Engineer: The target is a heavy metal resistance protein from Burkholderiales.

Target sequence: MHPSILFTALLSGPILVTAPSAALAQHAAHHPSVAPERATPYAGMQGRDIKALSPQQVADLREGKGMSLALAAELNGFPGPSHVLELADALGLSAEQRARTQQLLEQMKAQARTLGAEVIAAEGRLDALFKEHRVSRDNLLAATLQVANAQGQLRAAHLEYHLSMSELLTARQIAVYNQLRGY

Starting binder: MPRDLSDMSESEIDAMMRARRERMKARLRRALRRLLKSGDKDPETQRMIRRLRRMLRDLDAEAANDNHHGKRQAASSHSGSSLDDFFDDW

Modelled complex:
Amino acid sequence: MHPSILFTALLSGPILVTAPSAALAQHAAHHPSVAPERATPYAGMQGRDIKALSPQQVADLREGKGMSLALAAELNGFPGPSHVLELADALGLSAEQRARTQQLLEQMKAQARTLGAEVIAAEGRLDALFKEHRVSRDNLLAATLQVANAQGQLRAAHLEYHLSMSELLTARQIAVYNQLRGY
Amino acid sequence: MPRDLSDMSESEIDAMMRARRERMKARLRRALRRLLKSGDKDPETQRMIRRLRRMLRDLDAEAANDNHHGKRQAASSHSGSSLDDFFDDW
């Protein structure tokens, strides 16, 4: 690279980076840290593949993570299969309840991964309209509604499994669940 | 977001597991107290009381072993050692 080209004054940005083992602490210096005095709240985010989704959000969507989508169920007395399975011993799940809970968990994960990919795709299409300067008032509305629909389907899928879980458990099991979760 | 457990030291993981155990013990005590105060004598409630007492006893034994600087593997063999517990996003 190399270093002679990368004087901080000569580089395309101020960077304070690089080094072998003996210079480890110095060489994080070629990778400039974002300073708190920078005034713009979105600076640096322009490099994202989909500007509205952080890399962590994309990873979570791909993995079918909960992303707080089921809190309306969880915090209002509708347990989810993941934490029910973790508490199976304390709740005294029968063999049938345990097997069904595992099945619900695997189904929820698979569906959430599929629908998460649809959210990523819808956001990607919206981003591409702007990135490629193809946006119009008509296609903007259509694209944003497709994002909203994909998001709604993903949330509904998470909530549906809390409904199925609550039908499987007794009222006593649900009450103990809430106490053990701290609700 | 919590760190990935692969990025944590063995000491940090141990501290997290102890803290999680103490939170579970506190919640077990609360659940047991409420069941006892309800006065319900039905068999399901009585089975639940016995079950929660057993779990609390096991966690108390685990905590006592850790306080004597017992073997980590004995302390971490309890059912509460699942890594999925740190990613509470399902």

Analyst: All structures and changes in binding here are predictions, not measurements.

Engineer: What comes of changing the binder's Asp4 to Arg, Arg27 to Asn and Trp90 to Ser?

Analyst: Predicted affinity increases, and this variant becomes the parent. In helix 1, Asn27 still rests against target Leu180 and adds a hydrogen bond to its backbone. At the binder's tail, Ser90 trades tryptophan's broad contact for a backbone hydrogen bond with target Ser82 and contact with Met108. Arg4 only grazes target Gln56. The binder also shifts, so no single substitution can take the credit.

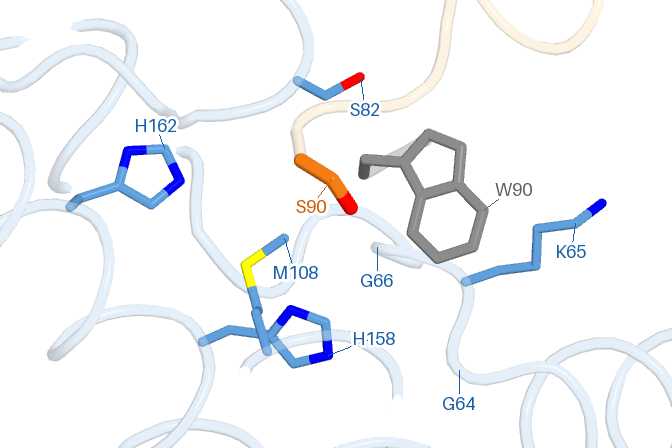
Trp90 to Ser, with the old side chain gray, the new one orange, and target residues including Ser82 and Met108 blue. Throughout, dashed lines are the polar contacts of just the one model drawn; some don't hold up in repeat predictions, and the text doesn't count them.

Engineer: What about Met24 to Leu and Leu28 to Ala in helix 1, with Asp85 to Arg in helix 4?

Analyst: This is expected to be a much stronger binder, and all three carry forward. Leu24 settles against target Leu180 as the smaller Ala28 draws back. Arg85 replaces a negative charge near target Glu86, and binder Arg20 gains a salt bridge to that glutamate. Better charge matching plausibly contributes.

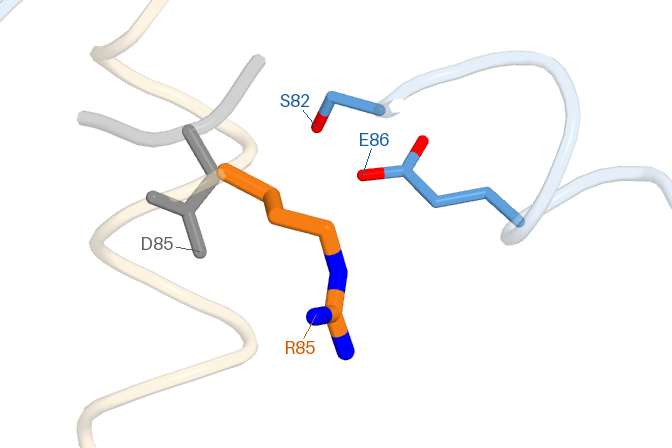
Asp85 to Arg, with target Ser82 and Glu86.

Engineer: And Met48 to Leu in helix 2, with Ser90 to Asp?

Analyst: Predicted affinity is higher, making this the new parent. Leu48 keeps methionine's hydrophobic contacts with target Leu91 and Val176 and also reaches Arg172. Asp90 gives up serine's hydrogen bond to target Gly66 for bonds to the backbone of Ser82 and His83, while its own backbone bonds to target His158. Elsewhere, binder Asp42 pairs with target Arg172, and binder Glu44 bonds to target Thr170.

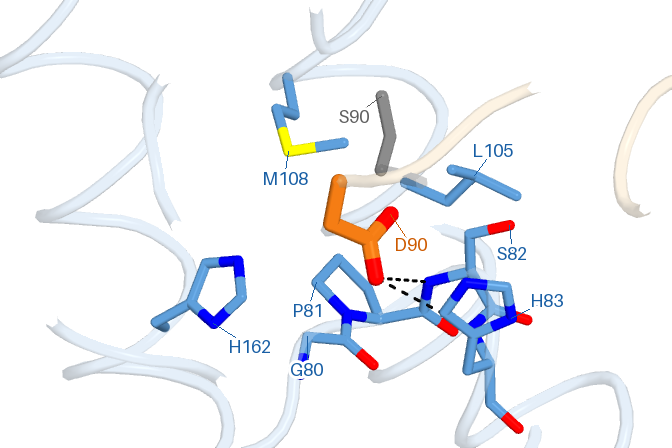
Ser90 to Asp, with target residues including Ser82, His83 and Met108.

Engineer: How do Arg51 to Asn in helix 2, and Ser82 to Thr and Phe86 to Ile in helix 4, fare?

Analyst: Predicted affinity is about the same, so the parent stays. Like arginine, Asn51 hydrogen-bonds to the backbone of target Asp89; it adds a bond to Ala90 but leaves Gly92. Binder position 82 stays off the interface, and Ile86 only brushes the target.

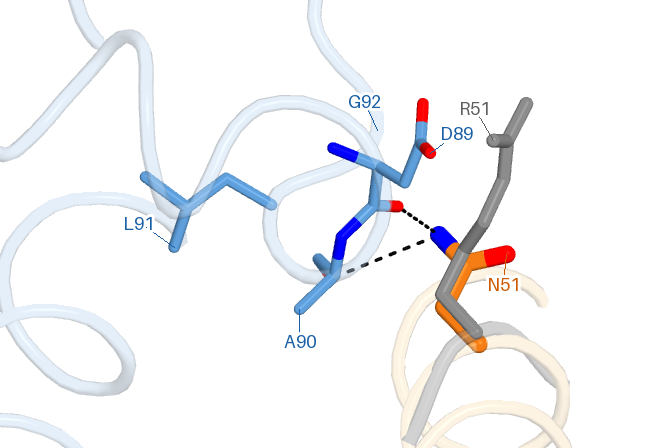
Arg51 to Asn, with target Asp89 through Gly92.

Engineer: Suppose Arg51 to Asn comes with Glu22 to Ala in helix 1 and Ser79 to Gln in a loop.

Analyst: There is no appreciable change in predicted affinity. Asn51 again preserves the bond to target Asp89, and binder positions 22 and 79 make no lasting target contact before or after.

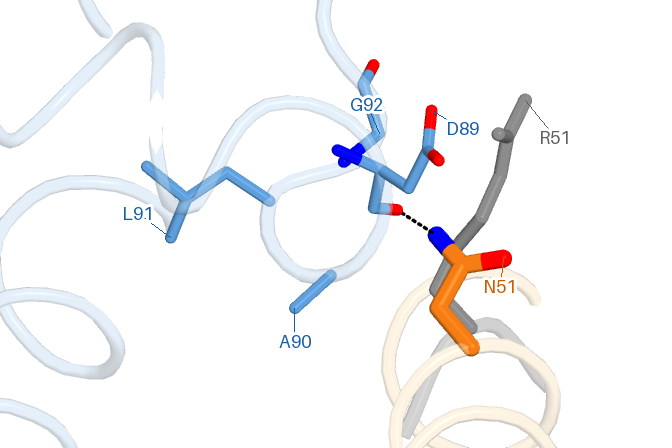
Arg51 to Asn, with target residues including Asp89 and Ala90.

Engineer: What happens with Met1 to Gly and, in helix 2, Glu44 to Lys?

Analyst: Predicted affinity decreases sharply. Glu44 hydrogen-bonds to target Thr170 and lies against Arg172, whereas lysine loses the bond and hardly reaches the arginine. Position 1 is off the interface either way, so the likelier cause is Lys44, which brings a positive charge toward another.

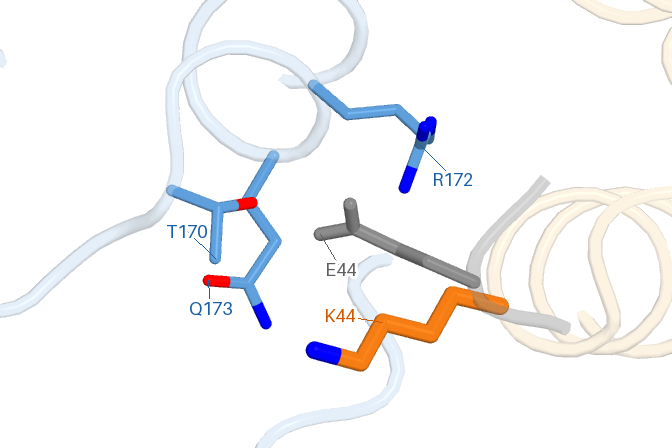
Glu44 to Lys, with target Thr170, Arg172 and Gln173.

Engineer: And Arg34 to Thr in helix 1, with Arg51 to Asn and Phe86 to Ile?

Analyst: This variant is expected to bind about as well as the parent. Thr34 turns a glancing contact with target Gln179 into a hydrogen bond, Asn51 holds the target backbone, and Ile86 is peripheral. An added hydrogen bond need not raise predicted affinity.

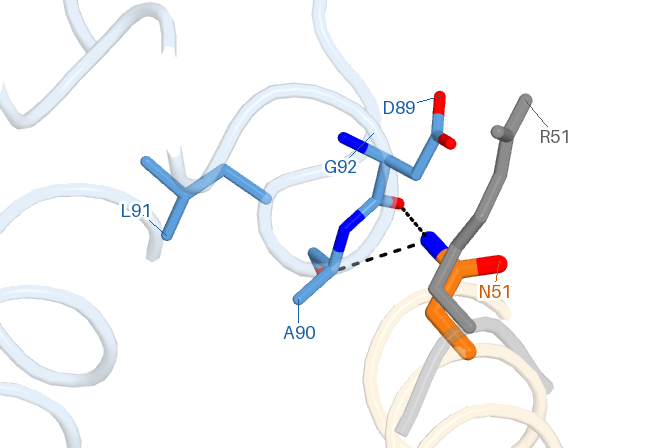
Arg51 to Asn, beside target Asp89, Ala90, Leu91 and Gly92.

Engineer: What if Arg51 to Asn, Ser79 to Gln and Phe86 to Ile are combined?

Analyst: Predicted affinity stays roughly level. Asn51 bonds to the target backbone, Gln79 finds no partner, and Ile86 skims target His83 and Glu86. Binder Asp42 loses its salt bridge to target Arg172 without evident cost.

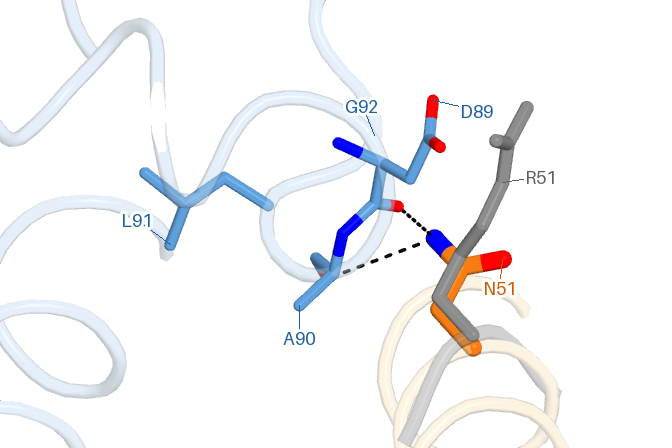
Arg51 to Asn, alongside the target stretch from Asp89 to Gly92.

Engineer: How about Ala15 to Glu in helix 1, with Phe86 to Ile?

Analyst: The pair is expected neither to help nor to hurt. That fits, as neither position keeps contact with the target in the parent or this variant.

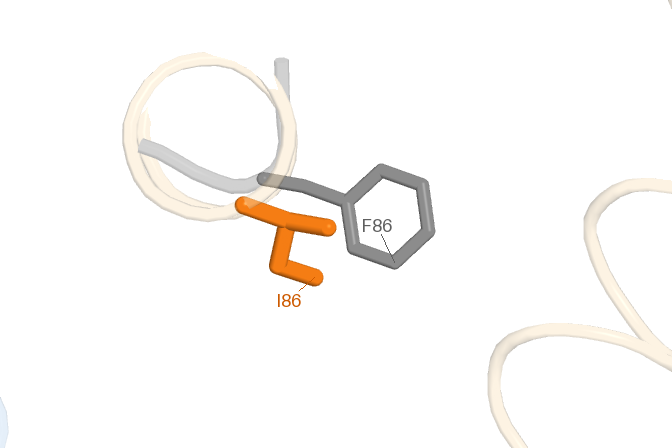
Phe86 to Ile, with no target residue near enough to draw.

Engineer: What of Asp40 to Tyr, in the loop before helix 2, with Glu44 to Gln and Arg51 to Gln?

Analyst: This is expected to be a weaker binder. Tyr40 forfeits aspartate's salt bridge to target Arg172, and Gln44 keeps the bond to target Thr170 but leaves that arginine. Gln51 retains the bond to the target backbone, although the binder shifts. Losing negative charge around Arg172 is a likely explanation.

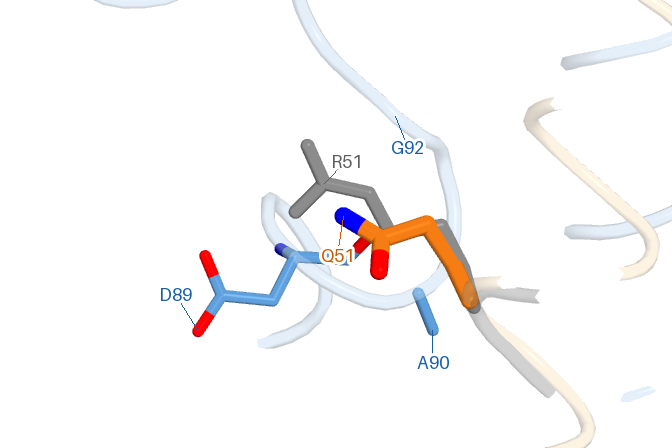
Arg51 to Gln, with target Asp89, Ala90 and Gly92.

Engineer: And Arg4 to Met, Ala28 to Asp and Asp40 to Glu?

Analyst: Predicted affinity is far lower. The variant cannot be placed reliably on the target, so its contacts are unknown. Judging from the parent, Met4 would lose a hydrogen bond to target Gln56, Asp28 would put a charge near the target's hydrophobic Leu180, and the longer Glu40 might meet target Arg172 less well.

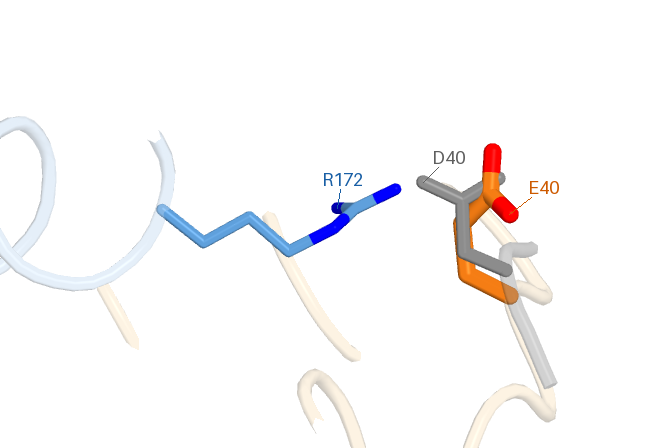
Asp40 to Glu beside target Arg172, with the variant laid onto the parent's pose.

Engineer: What follows from Arg20 to Asn, Asp42 to Asn and Leu48 to Phe?

Analyst: Together they are expected to hurt greatly. The neutral asparagines lose the salt bridges to target Glu86 and Arg172. Phe48 keeps leucine's partners and adds target Gln173, but the binder moves and its Glu44 leaves target Thr170. Lost charges, added bulk or both could be responsible.

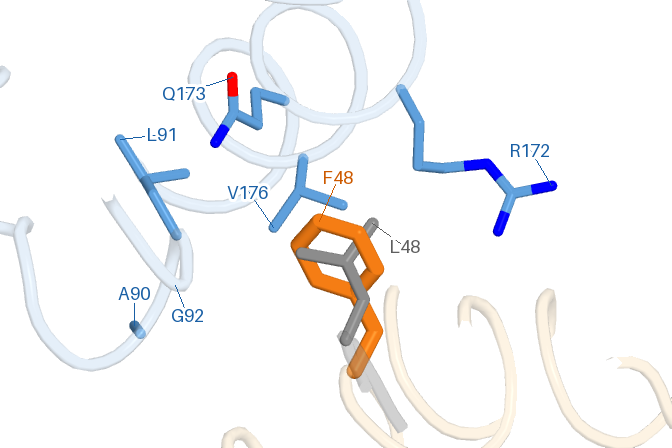
Leu48 to Phe, with target residues including Leu91, Arg172 and Val176.

Engineer: How do Asn27 to Ile, Arg34 to Gln and Asp90 to Glu compare?

Analyst: They are expected to give a much weaker binder, with no dependable bound arrangement to inspect. Isoleucine's side chain cannot reproduce Asn27's hydrogen bond to target Leu180, and Glu90 may be too long for aspartate's site, but both ideas are conjecture. Arg34 has little contact to lose.

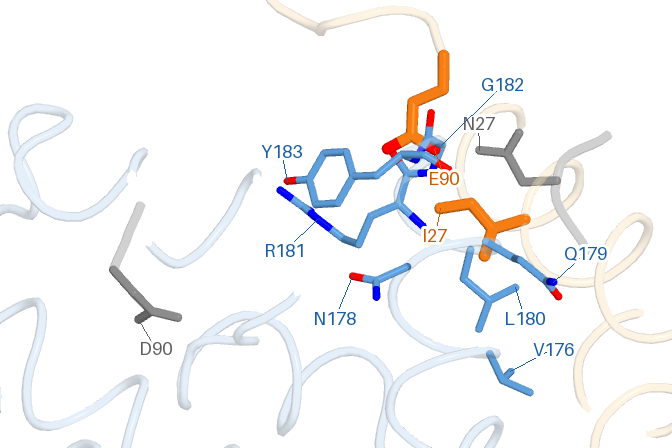
Asp90 to Glu and Asn27 to Ile, laid onto the parent's pose, with target residues including Gln179 and Leu180.

Engineer: What about Leu48 to Glu, with Asp89 to Ile and Asp90 to Leu in the binder's tail?

Analyst: Predicted affinity decreases steeply, and the binder's placement is again uncertain. Glu48 would bring a charge against target Leu91 and Val176. The hydrophobic tail side chains also could not replace the aspartates' bonds to the target backbone at Met67, Ser68, Ser82 and His83.

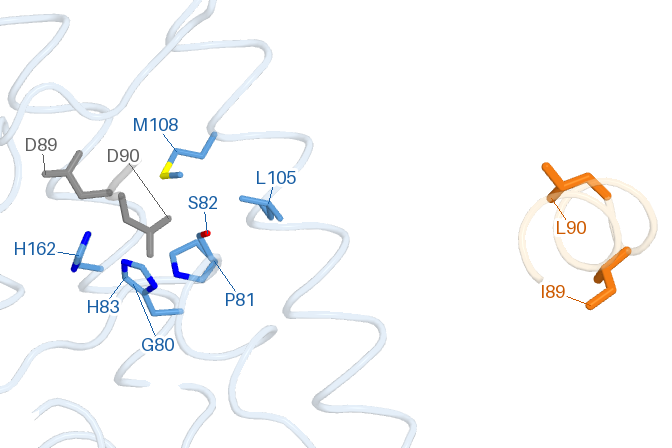
Asp90 to Leu and Asp89 to Ile, laid onto the parent's pose, with target residues including Ser82, His83 and Met108.

Engineer: And Ser79 to Gln with Asp90 to Ser?

Analyst: Predicted affinity is essentially unchanged, and the parent is kept. Gln79 stays off the target, while Ser90 replaces aspartate's hydrogen bonds with faint contacts, so the contacts do not explain the result. It suggests that the earlier gain owes more to Leu48 than to Asp90.

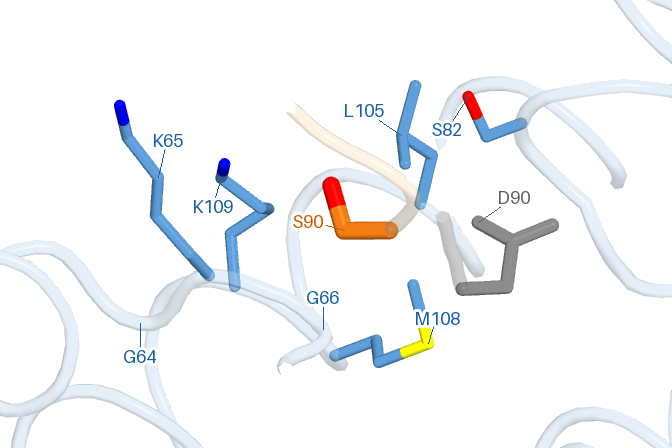
Asp90 to Ser, with target residues including Gly66, Ser82 and Met108.

Engineer: What do Met1 to His, Leu48 to Tyr and Asp90 to Trp do?

Analyst: Predicted affinity is lower. His1 stays clear of the target, Tyr48 keeps leucine's contacts and bonds to the backbone of target Leu91, and Trp90 swaps aspartate's hydrogen bonds for one to target Gly64. The binder shifts, losing its salt bridges to target Arg172 and its bond to Thr170. The larger rings may force that move.

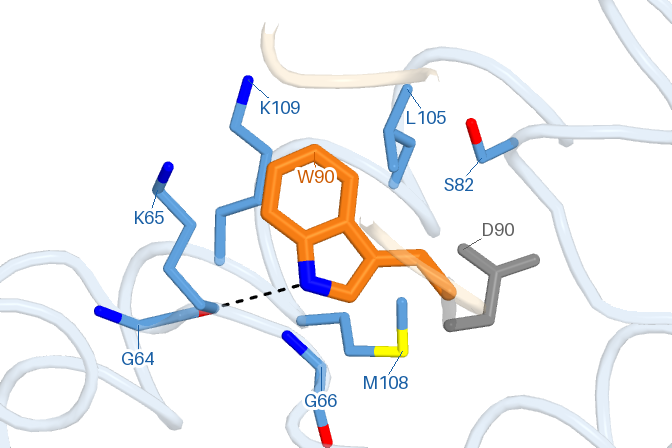
Asp90 to Trp, with target residues including Gly64, Lys65 and Met108.

Engineer: Which design comes out best overall?

Analyst: The third variant, which is expected to be a much stronger binder than the start and has a confidently predicted interface. It carries Arg4, Leu24, Asn27, Ala28, Leu48, Arg85 and Asp90.

Final binder: MPRRLSDMSESEIDAMMRARRERLKANARRALRRLLKSGDKDPETQRLIRRLRRMLRDLDAEAANDNHHGKRQAASSHSGSSLDRFFDDD

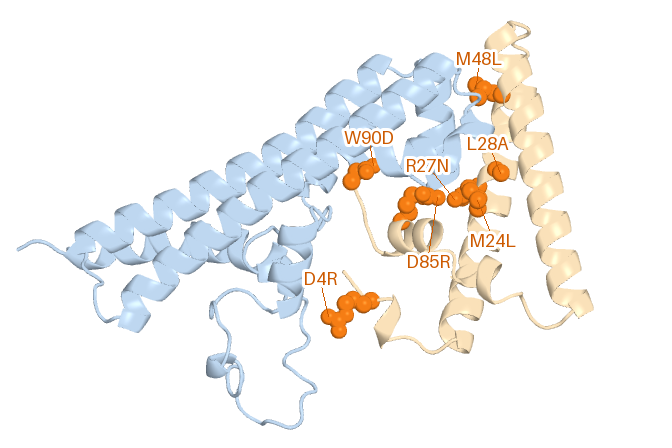
The final complex, with the target pale blue, the binder pale orange, and side chains that differ from the start as orange spheres.

Engineer: What does this target want from a binder?

Analyst: The predictions favor matching its charges: acidic residues at binder positions 40, 42 and 44 around target Arg172 and Thr170, and arginines at binder positions 20 and 85 near target Glu86. They favor moderately sized hydrophobic side chains, the binder's Leu24, Leu48 and Leu52, against target Leu91, Val176 and Leu180. The binder's Asn27 and acidic tail supply hydrogen bonds to the target backbone. Binder position 90 accepts Asp or Ser, and position 51 accepts Arg or Asn.

They disfavor a positive charge at binder position 44, stripping several acids from around target Arg172, an aromatic or acidic residue at binder position 48, and side chains larger than Asp at 90. Because the substitutions come in groups, each of these preferences remains an inference.